Substitutions in a nanobody against a viral capsid protein

The target, a viral capsid protein or one domain of it: MYGRRGYSRSYRRGYSRSVKPVKYSNETYNSNVAYNYSGSTPGSQYVTLIDAISQTGMRKVKNFTLNITQSPVYNSNQTVKAVSSFVYALVYLPDGVSATALNIGSGSNSVSLYEPNQNIIMSGVCSSDNGQLRLTTRLARNLNSGDKILLIYRPTSTSPGASGDFVNISAMCNYSISF

The starting nanobody: QVQLVESGGGLVQAGGSLRLSCAASGLTFSHYSMAWFRRAPGKEREFVAAIQWDDDPTYYADSVKGRFTISRDHAKNTVSLQMNSLRPEDTAVYYCAAREGYSNDPNTHPKLYAYWGQGTRVTVSA

This is the structural model for those sequences.
Amino acid sequence: MYGRRGYSRSYRRGYSRSVKPVKYSNETYNSNVAYNYSGSTPGSQYVTLIDAISQTGMRKVKNFTLNITQSPVYNSNQTVKAVSSFVYALVYLPDGVSATALNIGSGSNSVSLYEPNQNIIMSGVCSSDNGQLRLTTRLARNLNSGDKILLIYRPTSTSPGASGDFVNISAMCNYSISF
Amino acid sequence: QVQLVESGGGLVQAGGSLRLSCAASGLTFSHYSMAWFRRAPGKEREFVAAIQWDDDPTYYADSVKGRFTISRDHAKNTVSLQMNSLRPEDTAVYYCAAREGYSNDPNTHPKLYAYWGQGTRVTVSA
């Protein structure tokens, strides 16, 4: 039997680009945010997960794992509980783009996860029944100077809750980042 | 650890002015929306003013609109409340509060804010 296996070009690409491998650190983002469901127009909440830097160099990010826990609080004797299902998205925000120009949904019962020009890394819906959501991706992105990663979320319903109703949202996101 | 420290309270006569200041540390100031609340003797905390993370929009309680102005200085990590045409009913302990993120809603309920200062006392004499 003759022949030997050829070498893979993907195996050798890292060899031609640098003397040393890219070094990643593992980072965790945490937030605990209350969302007021009784507003006149329930809207999106925008939270900075990875902030911009103005200094030179490209940051690389990968391996996002987002864990969400929702804990609604009802401060009324209403027999109809407020809907606490939410759409969540991790979104890449290029330098110079306003965060409020990003829209993870439009329309009454739809999530606009496929909206063009939105740089969605991952997205999902957290059901009110269990109040937990886990999203994961291995995708990598480059962050140029001024770029950010946002967590954006909104309720799936426009029905307001009673005065004093809110949802406690705990978010934890693990990721790898190189500088 | 996040710390919010208020200053600038004191005694002032009705019709006078005071400027409150809140120094923030342990947070990235541009990621937070800030607010002032107050607590009069024997009453619950009430909303006074709020400013979103991009300094716009601002919100005011009806009782202070036109008299109070909220602003902040991102370089100094401070938020200020300019209080003009003060009235005896403005007498209270004033609290600085912070919450992460931007929201399209006014954030007037105290439970929406995760971080609180210890307060600064304002007394307005007749």
């Amino acid at each position: 039997m003759y022949g030997r296996r050829g070498y893979s070009r993907s195996y050798r690409r890292g060899y031609s680009r640098s003397v040393k491998p890219v070094k990643y650190s593992n980072e965790t983002y945490n937030s605990n945010v209350a969302y007021n469901y009784s507003g006149s127009t329930p809207g999106s909440q925008y939270v900075t997960l990875i902030d911009a830097i103005s200094q030179t160099g490209m940051r690389k990010v990968k391996n996002f794992t987002l864990n969400i826990t929702q804990s609604p609080v009802y401060n009324s004797n209403q027999t109809v509980k407020a809907v606490s299902s939410f759409v969540y998205a991790l979104v890449y925000l290029p330098d110079g783009v306003s965060a409020t120009a990003l829209n993870i949904g439009s329309g009454s019962n739809s999530v606009s996860l496929y909206e063009p020009n939105q740089n969605i890394i991952m997205s999902g819906v957290c059901s009110s029944d269990n109040g937990q959501l886990r999203l994961t991706t291995r995708l990598a992105r480059n962050l140029n100077s001024g770029d950010k990663i946002l967590l954006i979320y909104r309720p799936t319903s426009t029905s307001p809750g009673a005065s004093g109703d809110f949802v406690n949202i705990s978010a934890m996101c693990n990721y790898s980042i190189s500088f | 650890q996040v710390q919010l420290v208020e200053s600038g309270g004191g005694l002032v006569q009705a019709g006078g002015s005071l400027r409150l200041s809140c120094a923030a540390s342990g947070l990235t100031f541009s990621h937070y929306s800030m607010a002032w609340f107050r607590r009069a003797p024997g009453k619950e905390r009430e909303f006074v003013a709020a400013i979103q993370w991009d300094d716009d929009p601002t919100y005011y309680a009806d009782s202070v609109k036109g008299r109070f102005t909220i602003s902040r200085d991102h370089a100094k990590n401070t938020v200020s409340l300019q209080m003009n045409s003060l009235r005896p009913e403005d007498t209270a302990v004033y609290y600085c509060a912070a919450r992460e993120g931007y929201s399209n809603d006014p954030n007037t309920h105290p439970k929406l804010y995760a971080y609180w200062g210890q307060g600064t006392r304002v007394t307005v004499s007749a």

The site lay mostly along the target's strands, around Tyr29 to Tyr35 and Gln45 to Ile50, with adjoining loops and Phe166. The nanobody's CDR3 made most of the starting contacts, joined by His31 in CDR1 and Trp53 in CDR2. Numbering is sequential along each chain and follows no antibody scheme. All structures and binding outcomes here were computed by a prediction model, not measured.

Trial 1 combined N104S and L112I in CDR3 and was predicted to be neutral. Ser104 hydrogen-bonded to the backbone of target Ser44, which the asparagine had only grazed, while Ile112 stayed against target Ala34 and Asn36 but lost Tyr35. The two effects may have cancelled, and the starting design remained the running best.

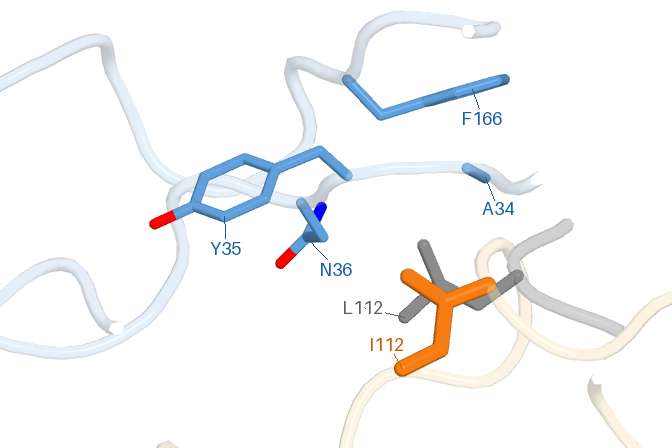
L112I, with the old side chain in gray, the new one in orange, and target Ala34, Tyr35, Asn36 and Phe166 in blue. Dashes in these pictures mark polar contacts in a single prediction; a bond that most other predictions lack is treated as absent in the text.

Trial 2, H31R with W53L, came out far ahead in the prediction. His31 had rested on target Thr48 and hydrogen-bonded to Asp51. Arg31 kept Thr48 and reached the backbone of target Leu49, while binder Ser30 took up Asp51. Leu53 gave up most of the tryptophan's packing on target Tyr46 and Val47. The arginine's reach, the smaller CDR2 residue or both may have let the loops settle better. Both substitutions were carried forward.

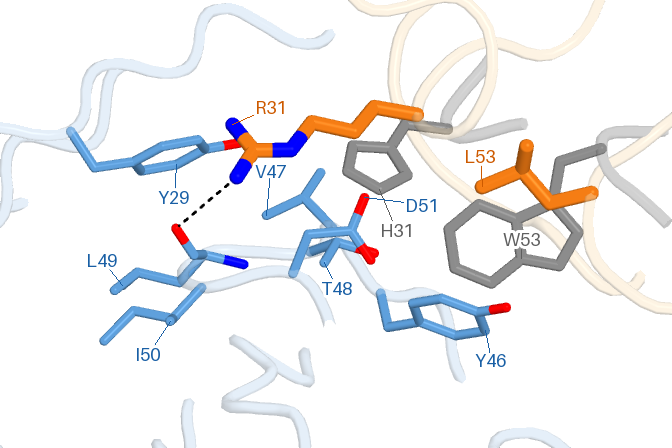
H31R and W53L beside target Tyr29 and Tyr46 through Asp51.

In trial 3, L53A and R99N gave a large predicted loss. Binder Arg99 had hydrogen-bonded to the backbone of target Ala34, whereas the shorter asparagine only skimmed that strand. Ala53 lost a faint contact with target Tyr46. A new salt bridge between binder Asp54 and target Lys148 evidently did not compensate.

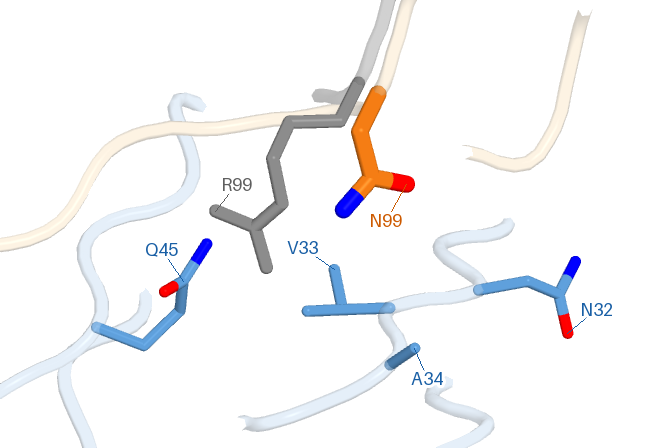
R99N with target Asn32, Val33, Ala34 and Gln45.

Trial 4 introduced G101M and Y102T in CDR3 and scored far below the running best. Binder Tyr102 had paired backbone to backbone with target Tyr46 and packed against target Tyr46 and Thr100, with binder Gly101 lying close to the same strand. The variant could not be placed reliably. Added bulk at 101 or loss of the ring at 102 may have disrupted the pairing.

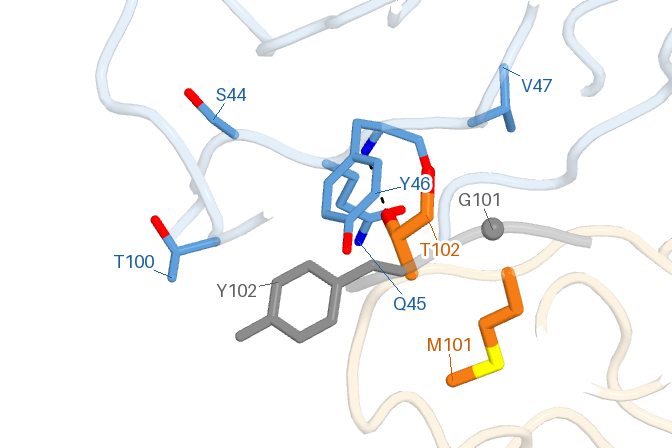
G101M and Y102T near target Ser44 through Val47 and Thr100.

Trial 5, E100Q with K111R, was predicted to be deleterious. Binder Glu100 had hydrogen-bonded to target Tyr29 and Ser31. Glutamine lost both bonds and found the backbone of target Asn32, and the pose shifted. Arg111 lay against target Phe166 as the lysine had, so the missing carboxylate was the likelier cause.

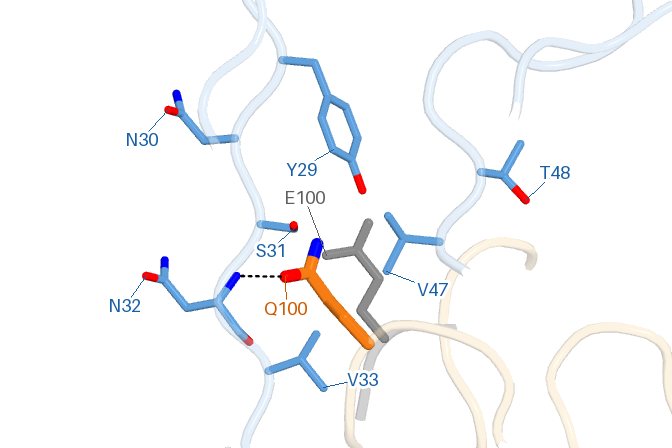
E100Q among target Tyr29 through Val33, Val47 and Thr48.

Trial 6 paired N107Q with K111R and yielded a predicted gain. Asn107 had made no lasting contact, but glutamine, one methylene longer, packed against target Tyr35 and hydrogen-bonded to the backbone of Asn36. Arg111 kept target Phe166 and added Asn75 and a bond to the Gly164 backbone, as suits a flat guanidinium group that can both pack and donate hydrogen bonds. Binder Ser103 and Asn104 also gained contacts with target Ser44. Neither substitution was tested alone, and both joined the running best.

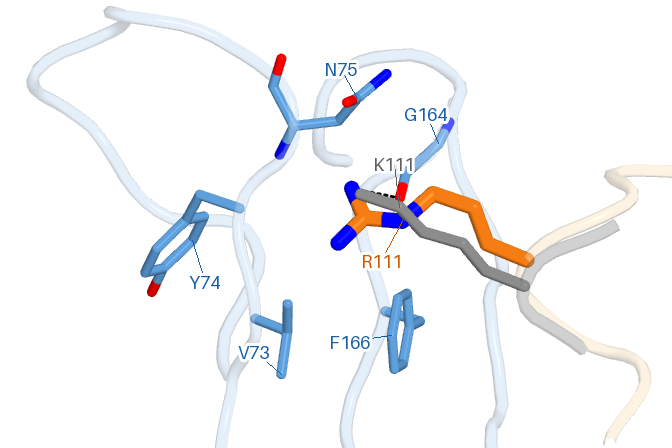
K111R with target Val73 through Asn75, Gly164 and Phe166.

Trial 7, L53I with the reversion Q107N, came out behind in the prediction. Ile53 gained packing on target Tyr46, but Asn107 no longer held target Tyr35 or Asn36, and binder Arg31 let go of target Tyr29. This was consistent with glutamine's length mattering, although the isoleucine may have contributed.

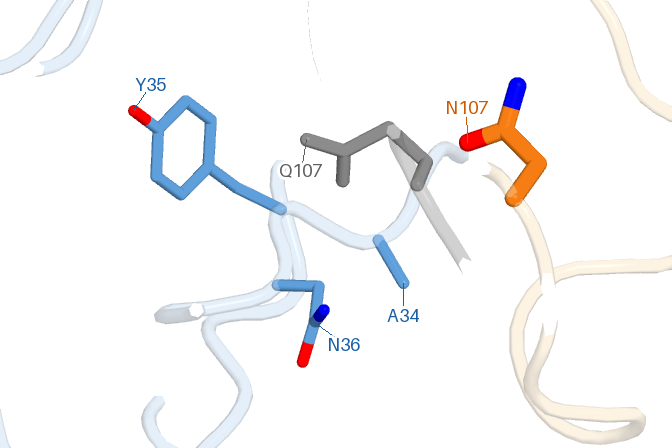
Q107N beside target Ala34, Tyr35 and Asn36.

The substitutions of trial 8, Q107H and R111Q, were together expected to hurt. His107 found no stable partner, and Gln111 kept target Phe166 while losing Asn75 and the Gly164 backbone. The contacts that these positions had gained in trial 6 were thus gone, which probably explained the decline.

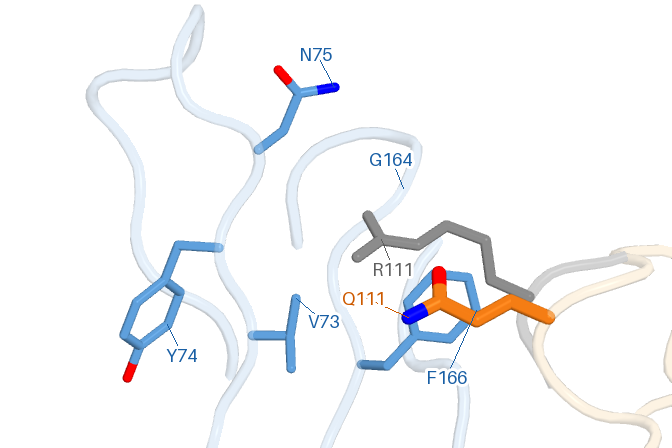
R111Q near target Asn75, Gly164 and Phe166.

With Q107V and L112F, trial 9 fell far behind in the prediction. Valine, short and nonpolar, lost glutamine's contacts with target Tyr35 and Asn36. Phe112 retained target Ala34, Asn36 and Phe166 but also lost Tyr35. The bond from binder Arg99 to target Ala34 disappeared too, perhaps because the larger ring altered how CDR3 sat.

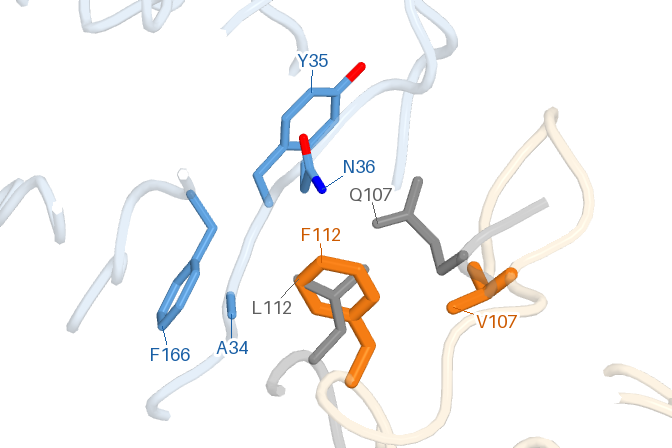
Q107V and L112F with target Ala34 through Asn36 and Phe166.

Trial 10, R31K with E100F, was predicted to be strongly deleterious. Binder Arg31 had hydrogen-bonded to target Tyr29 and the backbone of Thr48 and Leu49, and binder Glu100 to target Tyr29, Ser31 and the Asn32 backbone. No dependable pose emerged for the variant. A phenyl ring cannot make those bonds and lysine offers fewer donors than arginine, so this polar network probably failed.

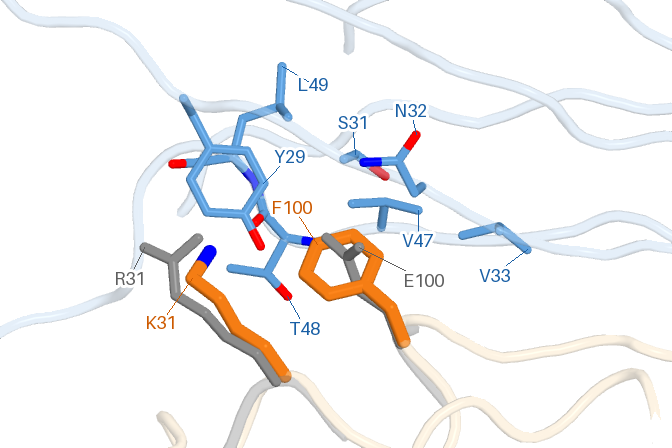
R31K and E100F, with the variant laid onto the earlier design's pose, near target Tyr29, Ser31, Thr48 and Leu49.

In trial 11, S103R and D105I scored far below the running best. Binder Ser103 and Asp105 had hydrogen-bonded to the backbone of target Ser44 and Gly43, respectively. The nanobody adopted a different pose, in which Arg103 formed a salt bridge with target Glu27 and Ile105 had no persistent contact. The new charge pair was apparently a poor exchange for the hold on that loop.

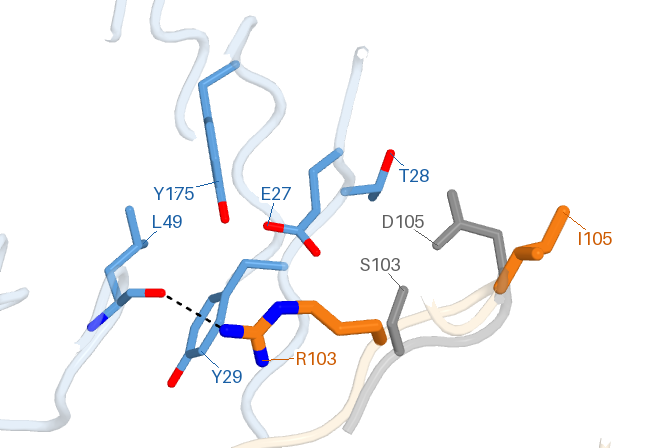
S103R and D105I, with the old binder laid onto the new pose, near target Glu27, Tyr29 and Leu49.

Trial 12 made D105G and Q107Y, for a large predicted loss. It removed the side chains that had bonded to the backbone of target Gly43 and Asn36. Losing both anchors was a plausible cause, but the variant's placement was too uncertain to supply contacts.

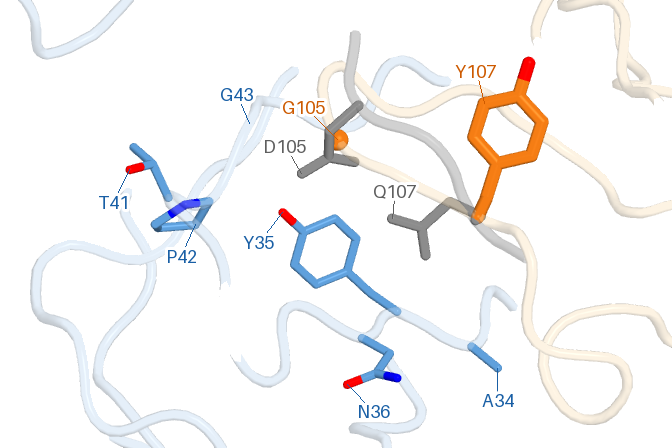
D105G and Q107Y, with the variant laid onto the earlier design's pose, near target Ala34 through Asn36 and Thr41 through Gly43.

Trial 13, D56S in CDR2 with D105N, was expected to hurt greatly. Ser56 lost only a glancing contact with target Thr100. Asn105 left target Gly43 for Asn26 and Glu27 as the nanobody docked differently. Since asparagine nearly matches aspartate in shape, the charge at 105 may have mattered, though D56S could not be excluded.

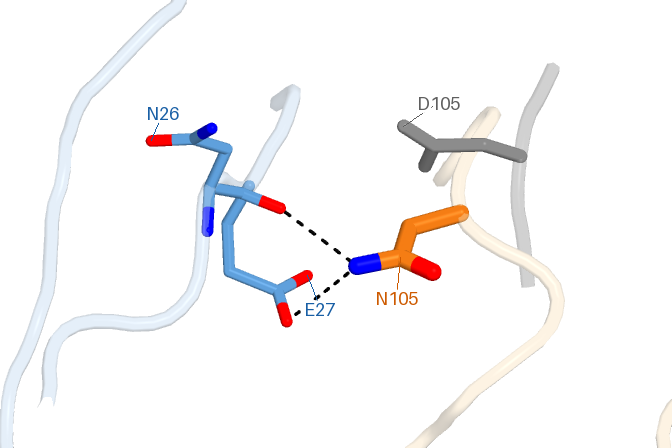
D105N, with the old binder laid onto the new pose, beside target Asn26 and Glu27.

Trial 14 combined R31S and L112F and came out far behind in the prediction. Serine at binder position 31 merely brushed target Thr48 and Asp51, making none of arginine's hydrogen bonds, and binder Glu100 lost its bonds to target Ser31 and Asn32. Phe112 again lacked leucine's contact with target Tyr35. Either substitution could have been responsible.

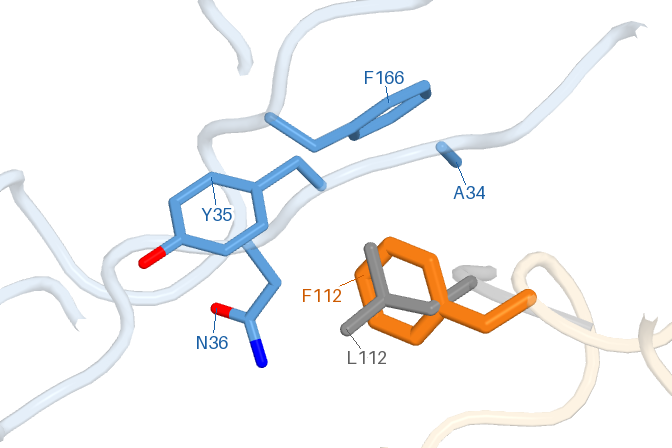
L112F with target Ala34, Tyr35, Asn36 and Phe166.

In trial 15, N104F and Q107W scored below the running best. Asn104 had packed against target Gly43 and Ser44 and hydrogen-bonded to the Ser44 backbone, whereas phenylalanine kept only a marginal contact. Trp107 lay against target Gln45 instead of Tyr35 and Asn36. Aromatic bulk seemed not to make up for the lost backbone bonds.

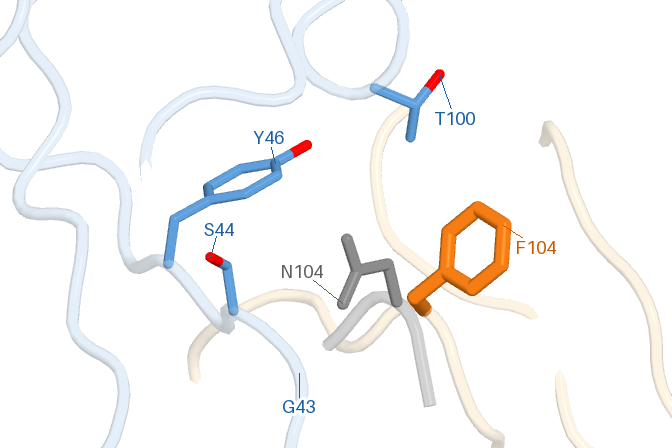
N104F near target Gly43, Ser44, Tyr46 and Thr100.

The best design overall was that of trial 6, carrying H31R, W53L, N107Q and K111R. It came out far ahead of the start in the prediction, with a confidently modelled interface.

Its sequence: QVQLVESGGGLVQAGGSLRLSCAASGLTFSRYSMAWFRRAPGKEREFVAAIQLDDDPTYYADSVKGRFTISRDHAKNTVSLQMNSLRPEDTAVYYCAAREGYSNDPQTHPRLYAYWGQGTRVTVSA

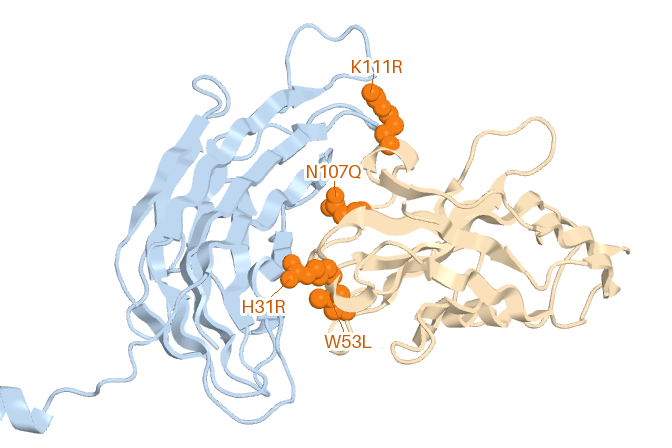
The whole final complex, with the target in pale blue, the binder in pale orange and the side chains changed by H31R, W53L, N107Q and K111R as orange spheres.

The predictions favored a binder whose polar side chains reach this target's exposed backbone, although paired substitutions leave each position's preference an inference. They favored arginine at binder positions 31, 99 and 111, for the backbone of target Thr48 and Leu49, of Ala34 and of Gly164, respectively. They also favored glutamate at 100 for target Tyr29 and Ser31, and glutamine at 107 with leucine at 112 against target Tyr35 and Asn36. Along target Gly43 to Tyr46, the preferred CDR3 kept Gly101 and Tyr102, small polar residues at 103 and 104, and aspartate at 105. Position 53 needed little contact. The changes to avoid, by these predictions, were shortening the long polar side chains, removing the carboxylates at 100 and 105, and putting aromatic rings at 100, 104, 107 or 112.